Client: The target is an archaeal DUF192 domain-containing protein, with this sequence: MIKNKTTNQLITTKVIRAKSFWRQGLGLMFHKRNNLIMHFKQTKTISLHNFFVFYPLEIIILNKYREVIEINPAFKPFTFYTAKNKGSYCIELGTIDATNKVSIGDVLEF

The starting minibinder is: DETEQDKDLTPEDKRAVRIFMEGMARLKRASAKTGNPMEDLAKLMAEPEFASAFAIIVEALKAGRFKEEEV

Computed backbone of the complex, before any changes:
């Protein structure tokens, strides 16, 4: 479950967690429409691919305090995205219009 | 925990993921220059080492070796 703590809005009830390098490397490849949280051991520049994911994703980048620092509302299949800000978490959302519920500076619960 | 999600991954699976991610990094650099990521992907998929790694990943996914942790 991902909830916007700042606004008290539910974002999604269904989400997969990817903690390991191996699981993060594949992300949502070959999944039906789904949602994913990546947790990185260190704050870093986050670079993503959407290859072999056949639907667009909405991306949220968060700092170590789970505070929203960057949003990409349209991460298309078979493209690359590199976040401008270093982050500790990356949320990939297959749910349509999920980032309409999120603003820079909001704190998320997950 | 990495070990929890990775418990069923073989050394071959892990090597395949490394080769795949290195290939994706090469694809990113190539497509930034060419502007044609689908053509560059086709070239990458024609490389025997990358193709073999991709096949191993697909098989591992089908076999359930990449574990999912729902939150």
């Amino acid at each position: 479950m991902i909830k916007n703590k700042t606004t008290n809005q539910l974002i999604t009830t269904k989400v997969i967690r990817a903690k390991s390098f191996w699981r993060q490397g594949l992300g949502l490849m070959f999944h039906k429409r789904n949602n994913l949280i990546m947790h990185f051991k260190q704050t870093k520049t986050i670079s993503l691919h959407n290859f072999f994911v056949f639907y667009p994703l909405e991306i949220i980048i968060l700092n170590k305090y789970r505070e929203v620092i960057e949003i990409n509302p349209a991460f298309k299949p078979f493209t690359f995205y590199t976040a401008k800000n270093k982050g500790s978490y990356c949320i990939e959302l297959g749910t349509i219009d999920a980032t309409n519920k999120v603003s820079i500076g909001d704190v998320l619960e997950f | 925990d990495e070990t929890e999600q990775d418990k069923d991954l073989t050394p071959e699976d892990k090597r395949a993921v490394r080769i795949f991610m290195e290939g994706m990094a090469r694809l990113k650099r190539a497509s930034a220059k060419t502007g044609n990521p689908m053509e560059d992907l086709a070239k990458l998929m024609a490389e025997p080492e990358f193709a073999s790694a991709f096949a191993i990943i697909v098989e591992a996914l089908k076999a359930g070796r990449f574990k999912e942790e729902e939150v």

Consultant: Every structure and every effect on binding described here comes from computation, with no experiment behind it.

Client: What do M24G and F66P do to the binder?

Consultant: They are predicted to be very harmful. M24, in the first helix, lies against the target's H49, F51 and F80, while F66, in the final loop, touches its L26. Glycine removes a side chain and proline constrains the backbone, but the variant has no reliable modelled position on the target, so the cause is unclear.

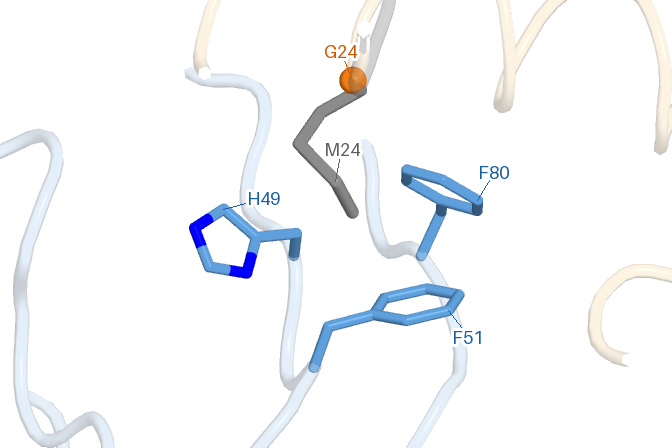
M24G beside target H49, F51 and F80, with the old side chain gray, the new one orange and target residues blue. Only one of the repeated predictions is pictured each time, with dashes for its possible hydrogen bonds; a bond that most other predictions lack is treated as absent in the text.

Client: What about K28A with I57L?

Consultant: This variant comes out behind in the prediction. In the first helix, alanine keeps K28's contact with target F80 but cannot make its hydrogen bonds to S47 and T82. In the third, L57 only grazes target L26, where isoleucine rests firmly. Either loss could matter.

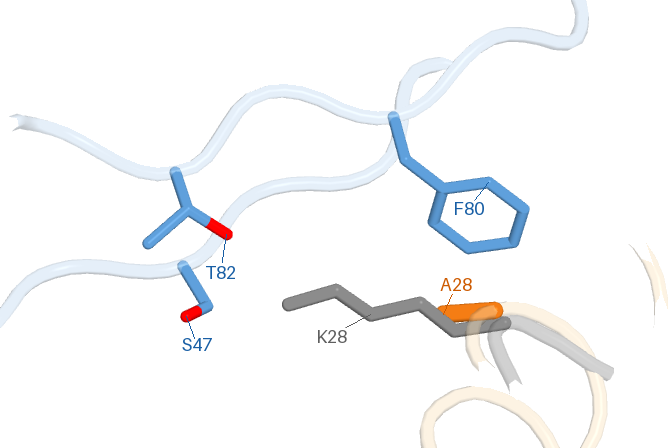
K28A with target S47, F80 and T82.

Client: And E2R with F54L?

Consultant: The pair is predicted to be harmless, though no gain, so the parent sequence stays. R2 reaches target K19 and S20 but brings a positive charge near the target's K41. In the third helix, leucine covers target F30 and F52 as F54 does, suggesting that an aromatic ring is optional there.

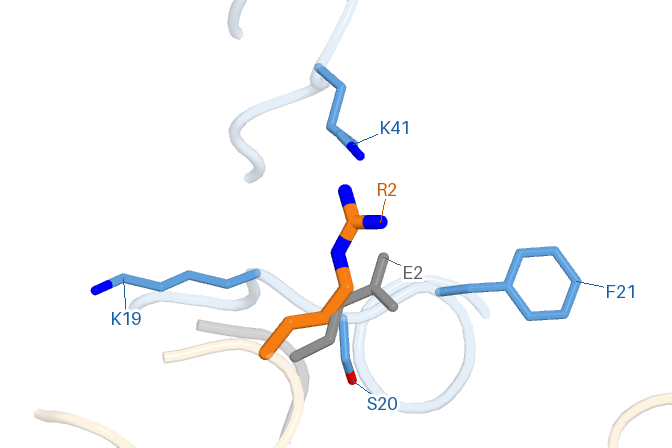
E2R with target K19, S20, F21 and K41.

Client: How do L9I and F20R fare?

Consultant: They come out far behind in the prediction. Loop residue 9 touches target W22 either way. F20, in the first helix, sits against target M29, H49 and F52, whereas arginine keeps only M29 and adds a hydrogen bond to the G25 backbone. Putting a charge on this largely nonpolar patch is the likelier problem.

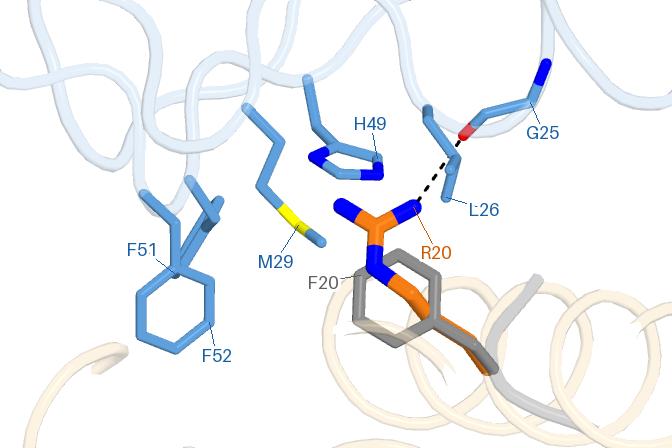
F20R with target G25, L26, M29, H49, F51 and F52.

Client: Suppose we combine M24F and E70D.

Consultant: That is predicted to be harmful. F24 keeps methionine's partners and adds target F52, but the binder's F20 loses target H49. In the tail, D70 gives up a faint contact with target V15 and I16. Perhaps the rigid ring disturbs its neighbor where flexible methionine fits.

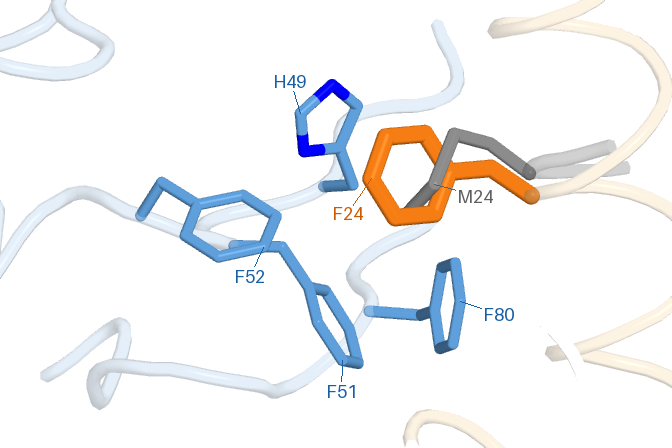
M24F with target H49, F51, F52 and F80.

Client: What happens with K28Y and E70L?

Consultant: The prediction puts them about level with the parent sequence. Tyrosine rests on target F80 without lysine's hydrogen bonds, and L70, like glutamate, only brushes target V15 and I16. Those bonds therefore seem dispensable, at least when a large side chain covers F80.

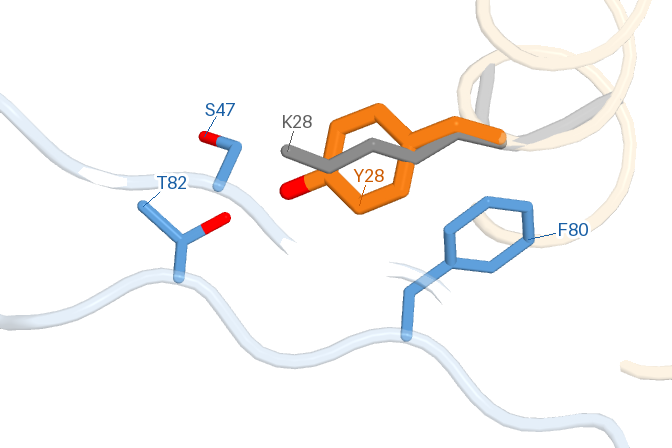
K28Y with target S47, F80 and T82.

Client: And K28G with L41Q?

Consultant: These edits are predicted to be strongly harmful. Glycine loses the hydrogen bonds and most of the contact with target F80. The binder's L41, in the second helix, meets target F51, F52 and F78, while polar glutamine keeps only F51. Both edits uncover aromatic surface, and glycine may also weaken its helix.

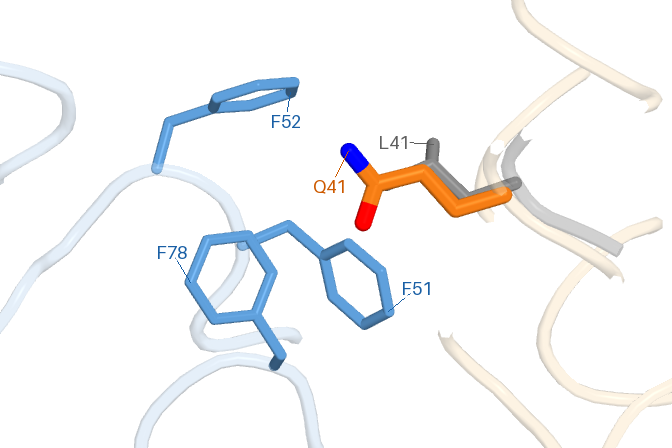
L41Q with target F51, F52 and F78.

Client: How about L27F with F54K?

Consultant: The variant falls far behind in the prediction. F27, in the first helix, still meets target F51 and F80, and K54 still meets F30 and F52, but the binder's F20 loses H49 and its K28 loses the bond to S47. Extra bulk at 27 or a charge among the rings at 54 could be responsible.

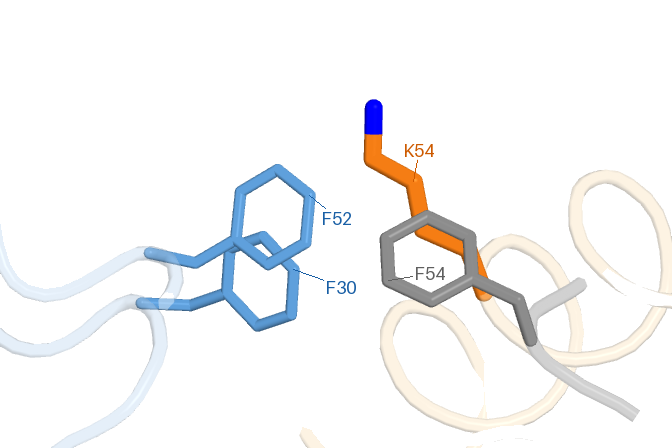
F54K with target F30 and F52.

Client: What of L61F and E70Y?

Consultant: They come out ahead in the prediction, making this variant the parent sequence. In the third helix, F61 keeps leucine's contact with target L26 and adds F30. Y70 lies along the target's K14, V15 and I16 and hydrogen-bonds to N34, where glutamate hardly makes contact. Both rings cover more surface, and either may account for the gain.

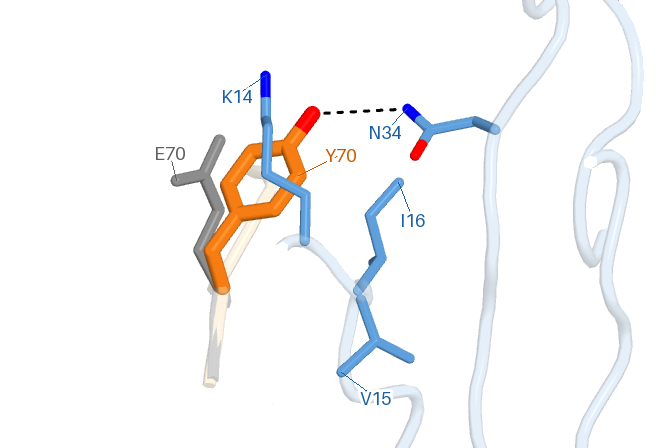
E70Y with target K14, V15, I16 and N34.

Client: From there, what do T3S and F54Y do?

Consultant: They are predicted to be harmless, with no advantage. Serine, in the opening loop, drops threonine's contact with target K19. Tyrosine keeps phenylalanine's partners, target F30 and F52, so the site appears to accept a hydroxyl on the ring.

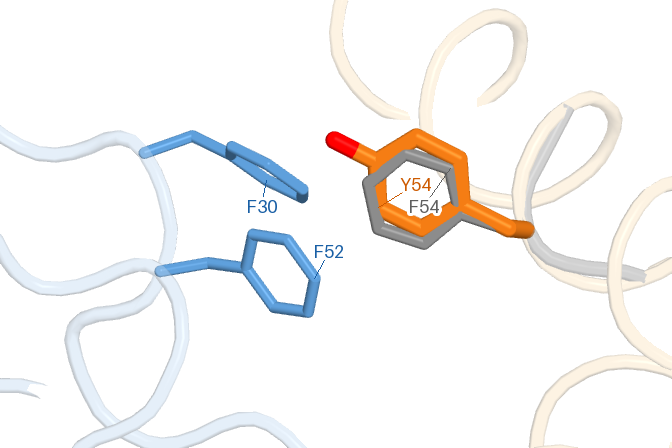
F54Y with target F30 and F52.

Client: And L41V with E69Q?

Consultant: Here the prediction has the variant behind. Shorter valine holds target F51 but loses F52 and F78. In the tail, Q69 preserves the backbone pairing with target R17 but lacks the charge for E69's salt bridge to it. Reach and charge are both plausible explanations.

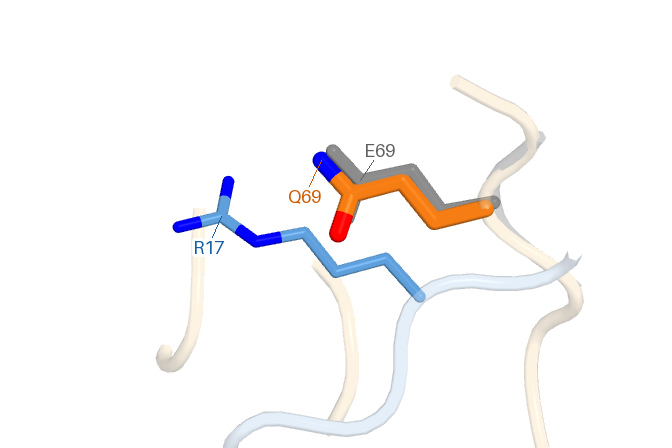
E69Q with target R17.

Client: What about M24R and P37V?

Consultant: The combination is predicted to be harmful. Arginine hydrogen-bonds to target H49 but abandons F51 and F80. V37, in the second helix, settles against target F51, which proline only skims. Those new contacts apparently fail to replace methionine's nonpolar fit.

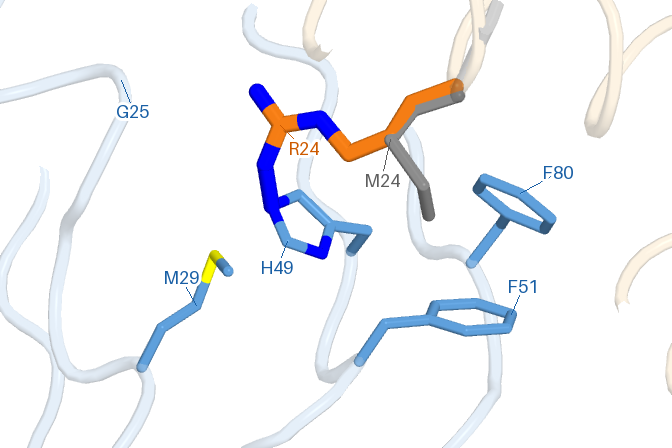
M24R with target G25, M29, H49, F51 and F80.

Client: How does the binder take K14Q with F54R?

Consultant: It comes out well behind the parent sequence in the prediction. Q14, in the first helix, still touches target W22 but loses a hydrogen bond involving the backbone. R54 keeps target F52 and loses F30. As with lysine, a charge at 54 probably suits these rings poorly, though neither edit appears alone.

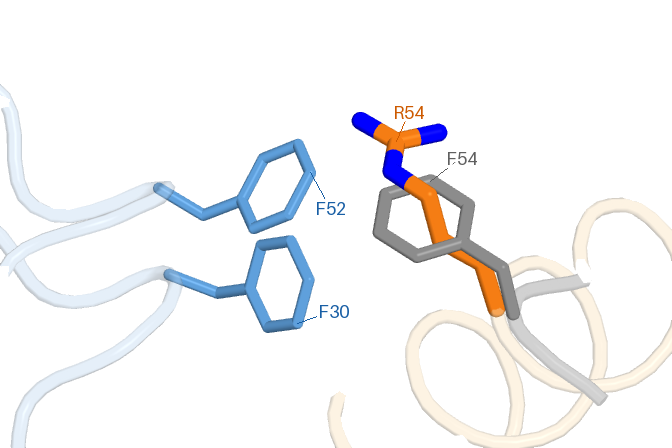
F54R with target F30 and F52.

Client: Then F66M with Y70K?

Consultant: These are predicted to be harmless, leaving things about level. M66 keeps target L26 and adds R23. K70 loses tyrosine's bond to target N34 and most of its packing, while the binder's E69 gains a salt bridge to target K19. The gains may offset the losses, or Y70 may contribute less than its contacts suggest.

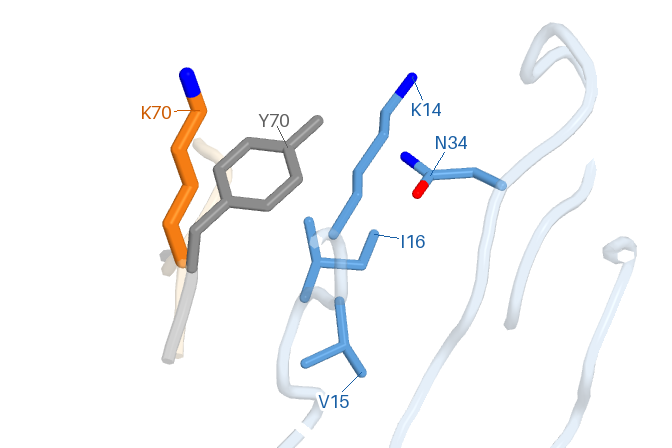
Y70K with target K14, V15, I16 and N34.

Client: What is the result of L27K and E69W?

Consultant: The prediction places them far behind. Lysine loses leucine's contact with target F51 and scarcely reaches F80. Tryptophan retains the backbone pairing with target R17 but forfeits the salt bridge. A charge beside aromatic rings and a ring beside a charge both look like poor matches.

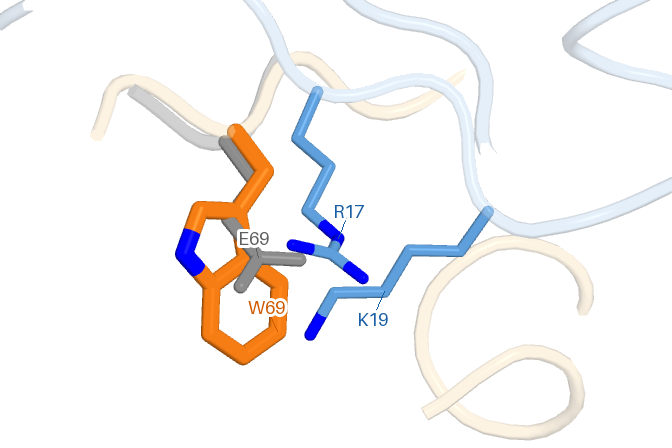
E69W with target R17 and K19.

Client: And T3D with R18L?

Consultant: The variant is predicted to be harmless but no better. D3 lets go of target K19. In the first helix, L18 rests on target F21, which arginine only brushes, while the binder's M21 loses that same ring. This may simply trade one contact for another.

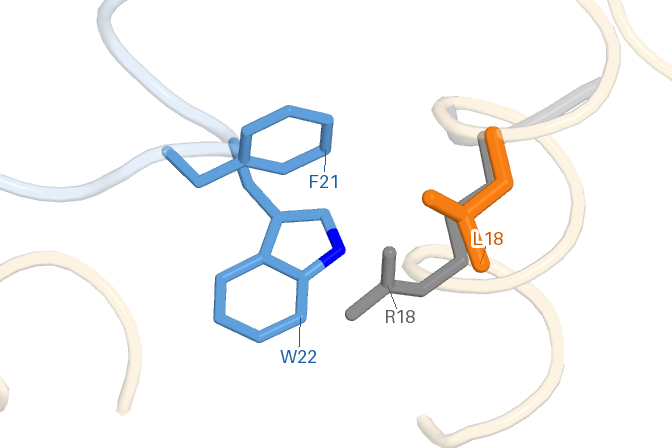
R18L with target F21 and W22.

Client: What about M38L and F61Y?

Consultant: They come out even with the parent sequence in the prediction. Leucine takes over methionine's contact with target F78 from the second helix. Y61 loses target L26 but stays on F30. Both edits preserve side-chain character, which probably explains the tolerance.

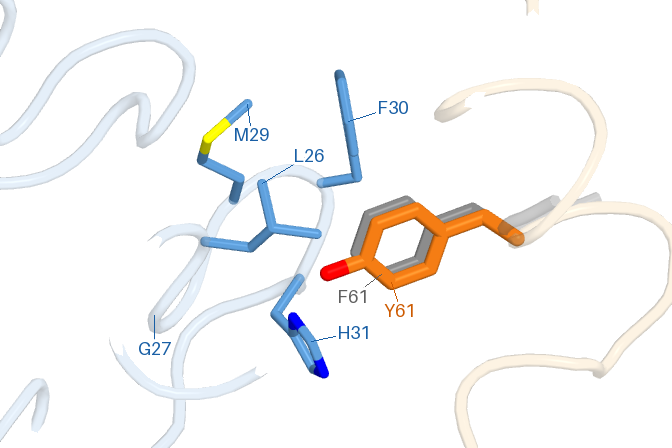
F61Y with target L26, G27, M29, F30 and H31.

Client: How do L41K and F54G fare?

Consultant: They are predicted to be very harmful. The binder's K41 still reaches target F51 and F78 but loses F52, and glycine has no side chain to cover F30 or F52. Stripping two nonpolar partners from F52 while placing a charge nearby is a plausible cause.

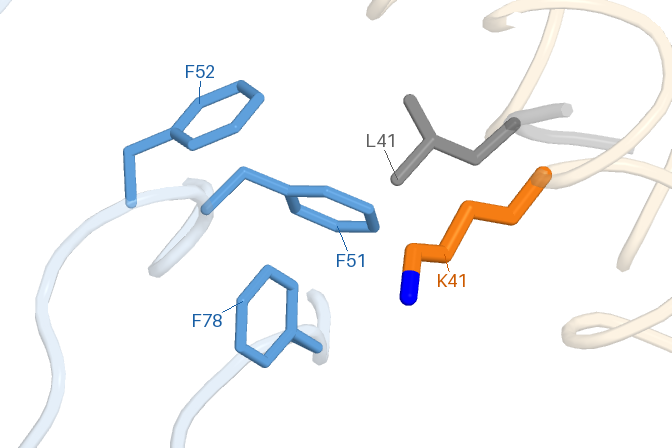
L41K with target F51, F52 and F78.

Client: And P37I with E68D?

Consultant: This pair is predicted to be helpful, and the variant becomes the parent sequence. Isoleucine makes firm contact with target F51, which proline hardly touches. In the final loop, D68 keeps glutamate's contact with target I16 and hydrogen bond to H31, and adds packing on H31 and a salt bridge to R23. The shorter acid may position its charge better, but the two contributions cannot be separated.

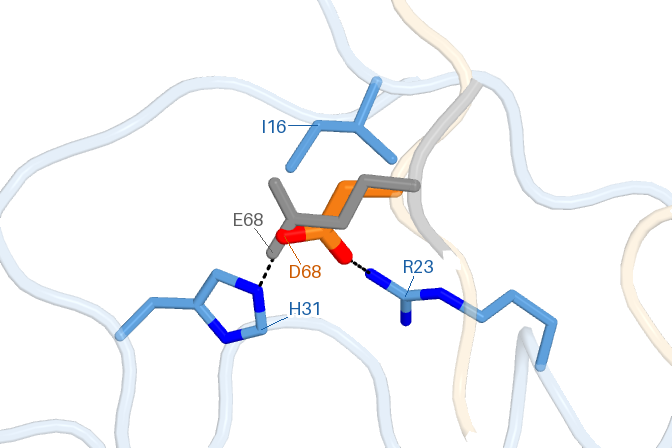
E68D with target I16, R23 and H31.

Client: Which design is best overall?

Consultant: The one carrying P37I, L61F, E68D and E70Y, which comes out far ahead of the start in the prediction and has a confidently modelled interface: DETEQDKDLTPEDKRAVRIFMEGMARLKRASAKTGNIMEDLAKLMAEPEFASAFAIIVEAFKAGRFKDEYV

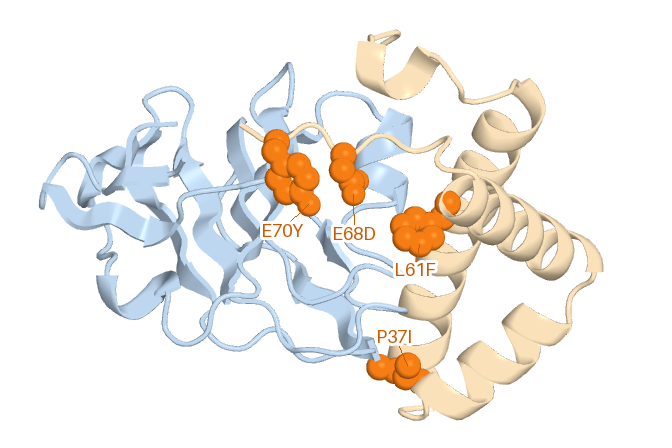
The final complex, with the target pale blue, the binder pale orange and side chains that differ from the start as orange spheres.

Client: So what does this target want from a binder?

Consultant: The predictions chiefly favor nonpolar cover for the target's F30, F51, F52, F78 and F80. The binder supplies it with F20, M24 and L27 in the first helix, I37, M38 and L41 in the second, and F54 and F61 in the third. Position 54 accepts phenylalanine, leucine or tyrosine, 61 either phenylalanine or tyrosine, and 38 methionine or leucine. At 28, lysine or tyrosine serves against target F80. The binder's L9, K14 and V17 also surround target W22.

Along the tail, the predictions favor acids at 68 and 69, facing the target's R23 and R17, with the backbone at 69 and 71 pairing with the target's. Tyrosine fits at 70 but seems replaceable.

They argue against positive charge at 20, 24, 27, 41 and 54, glycine at 24, 28 and 54, and a shorter or polar residue at 41. Extra bulk at 24 or 27 and loss of the acid at 69 also accompany worse predictions. Since the edits come in pairs, each single-position preference remains an inference.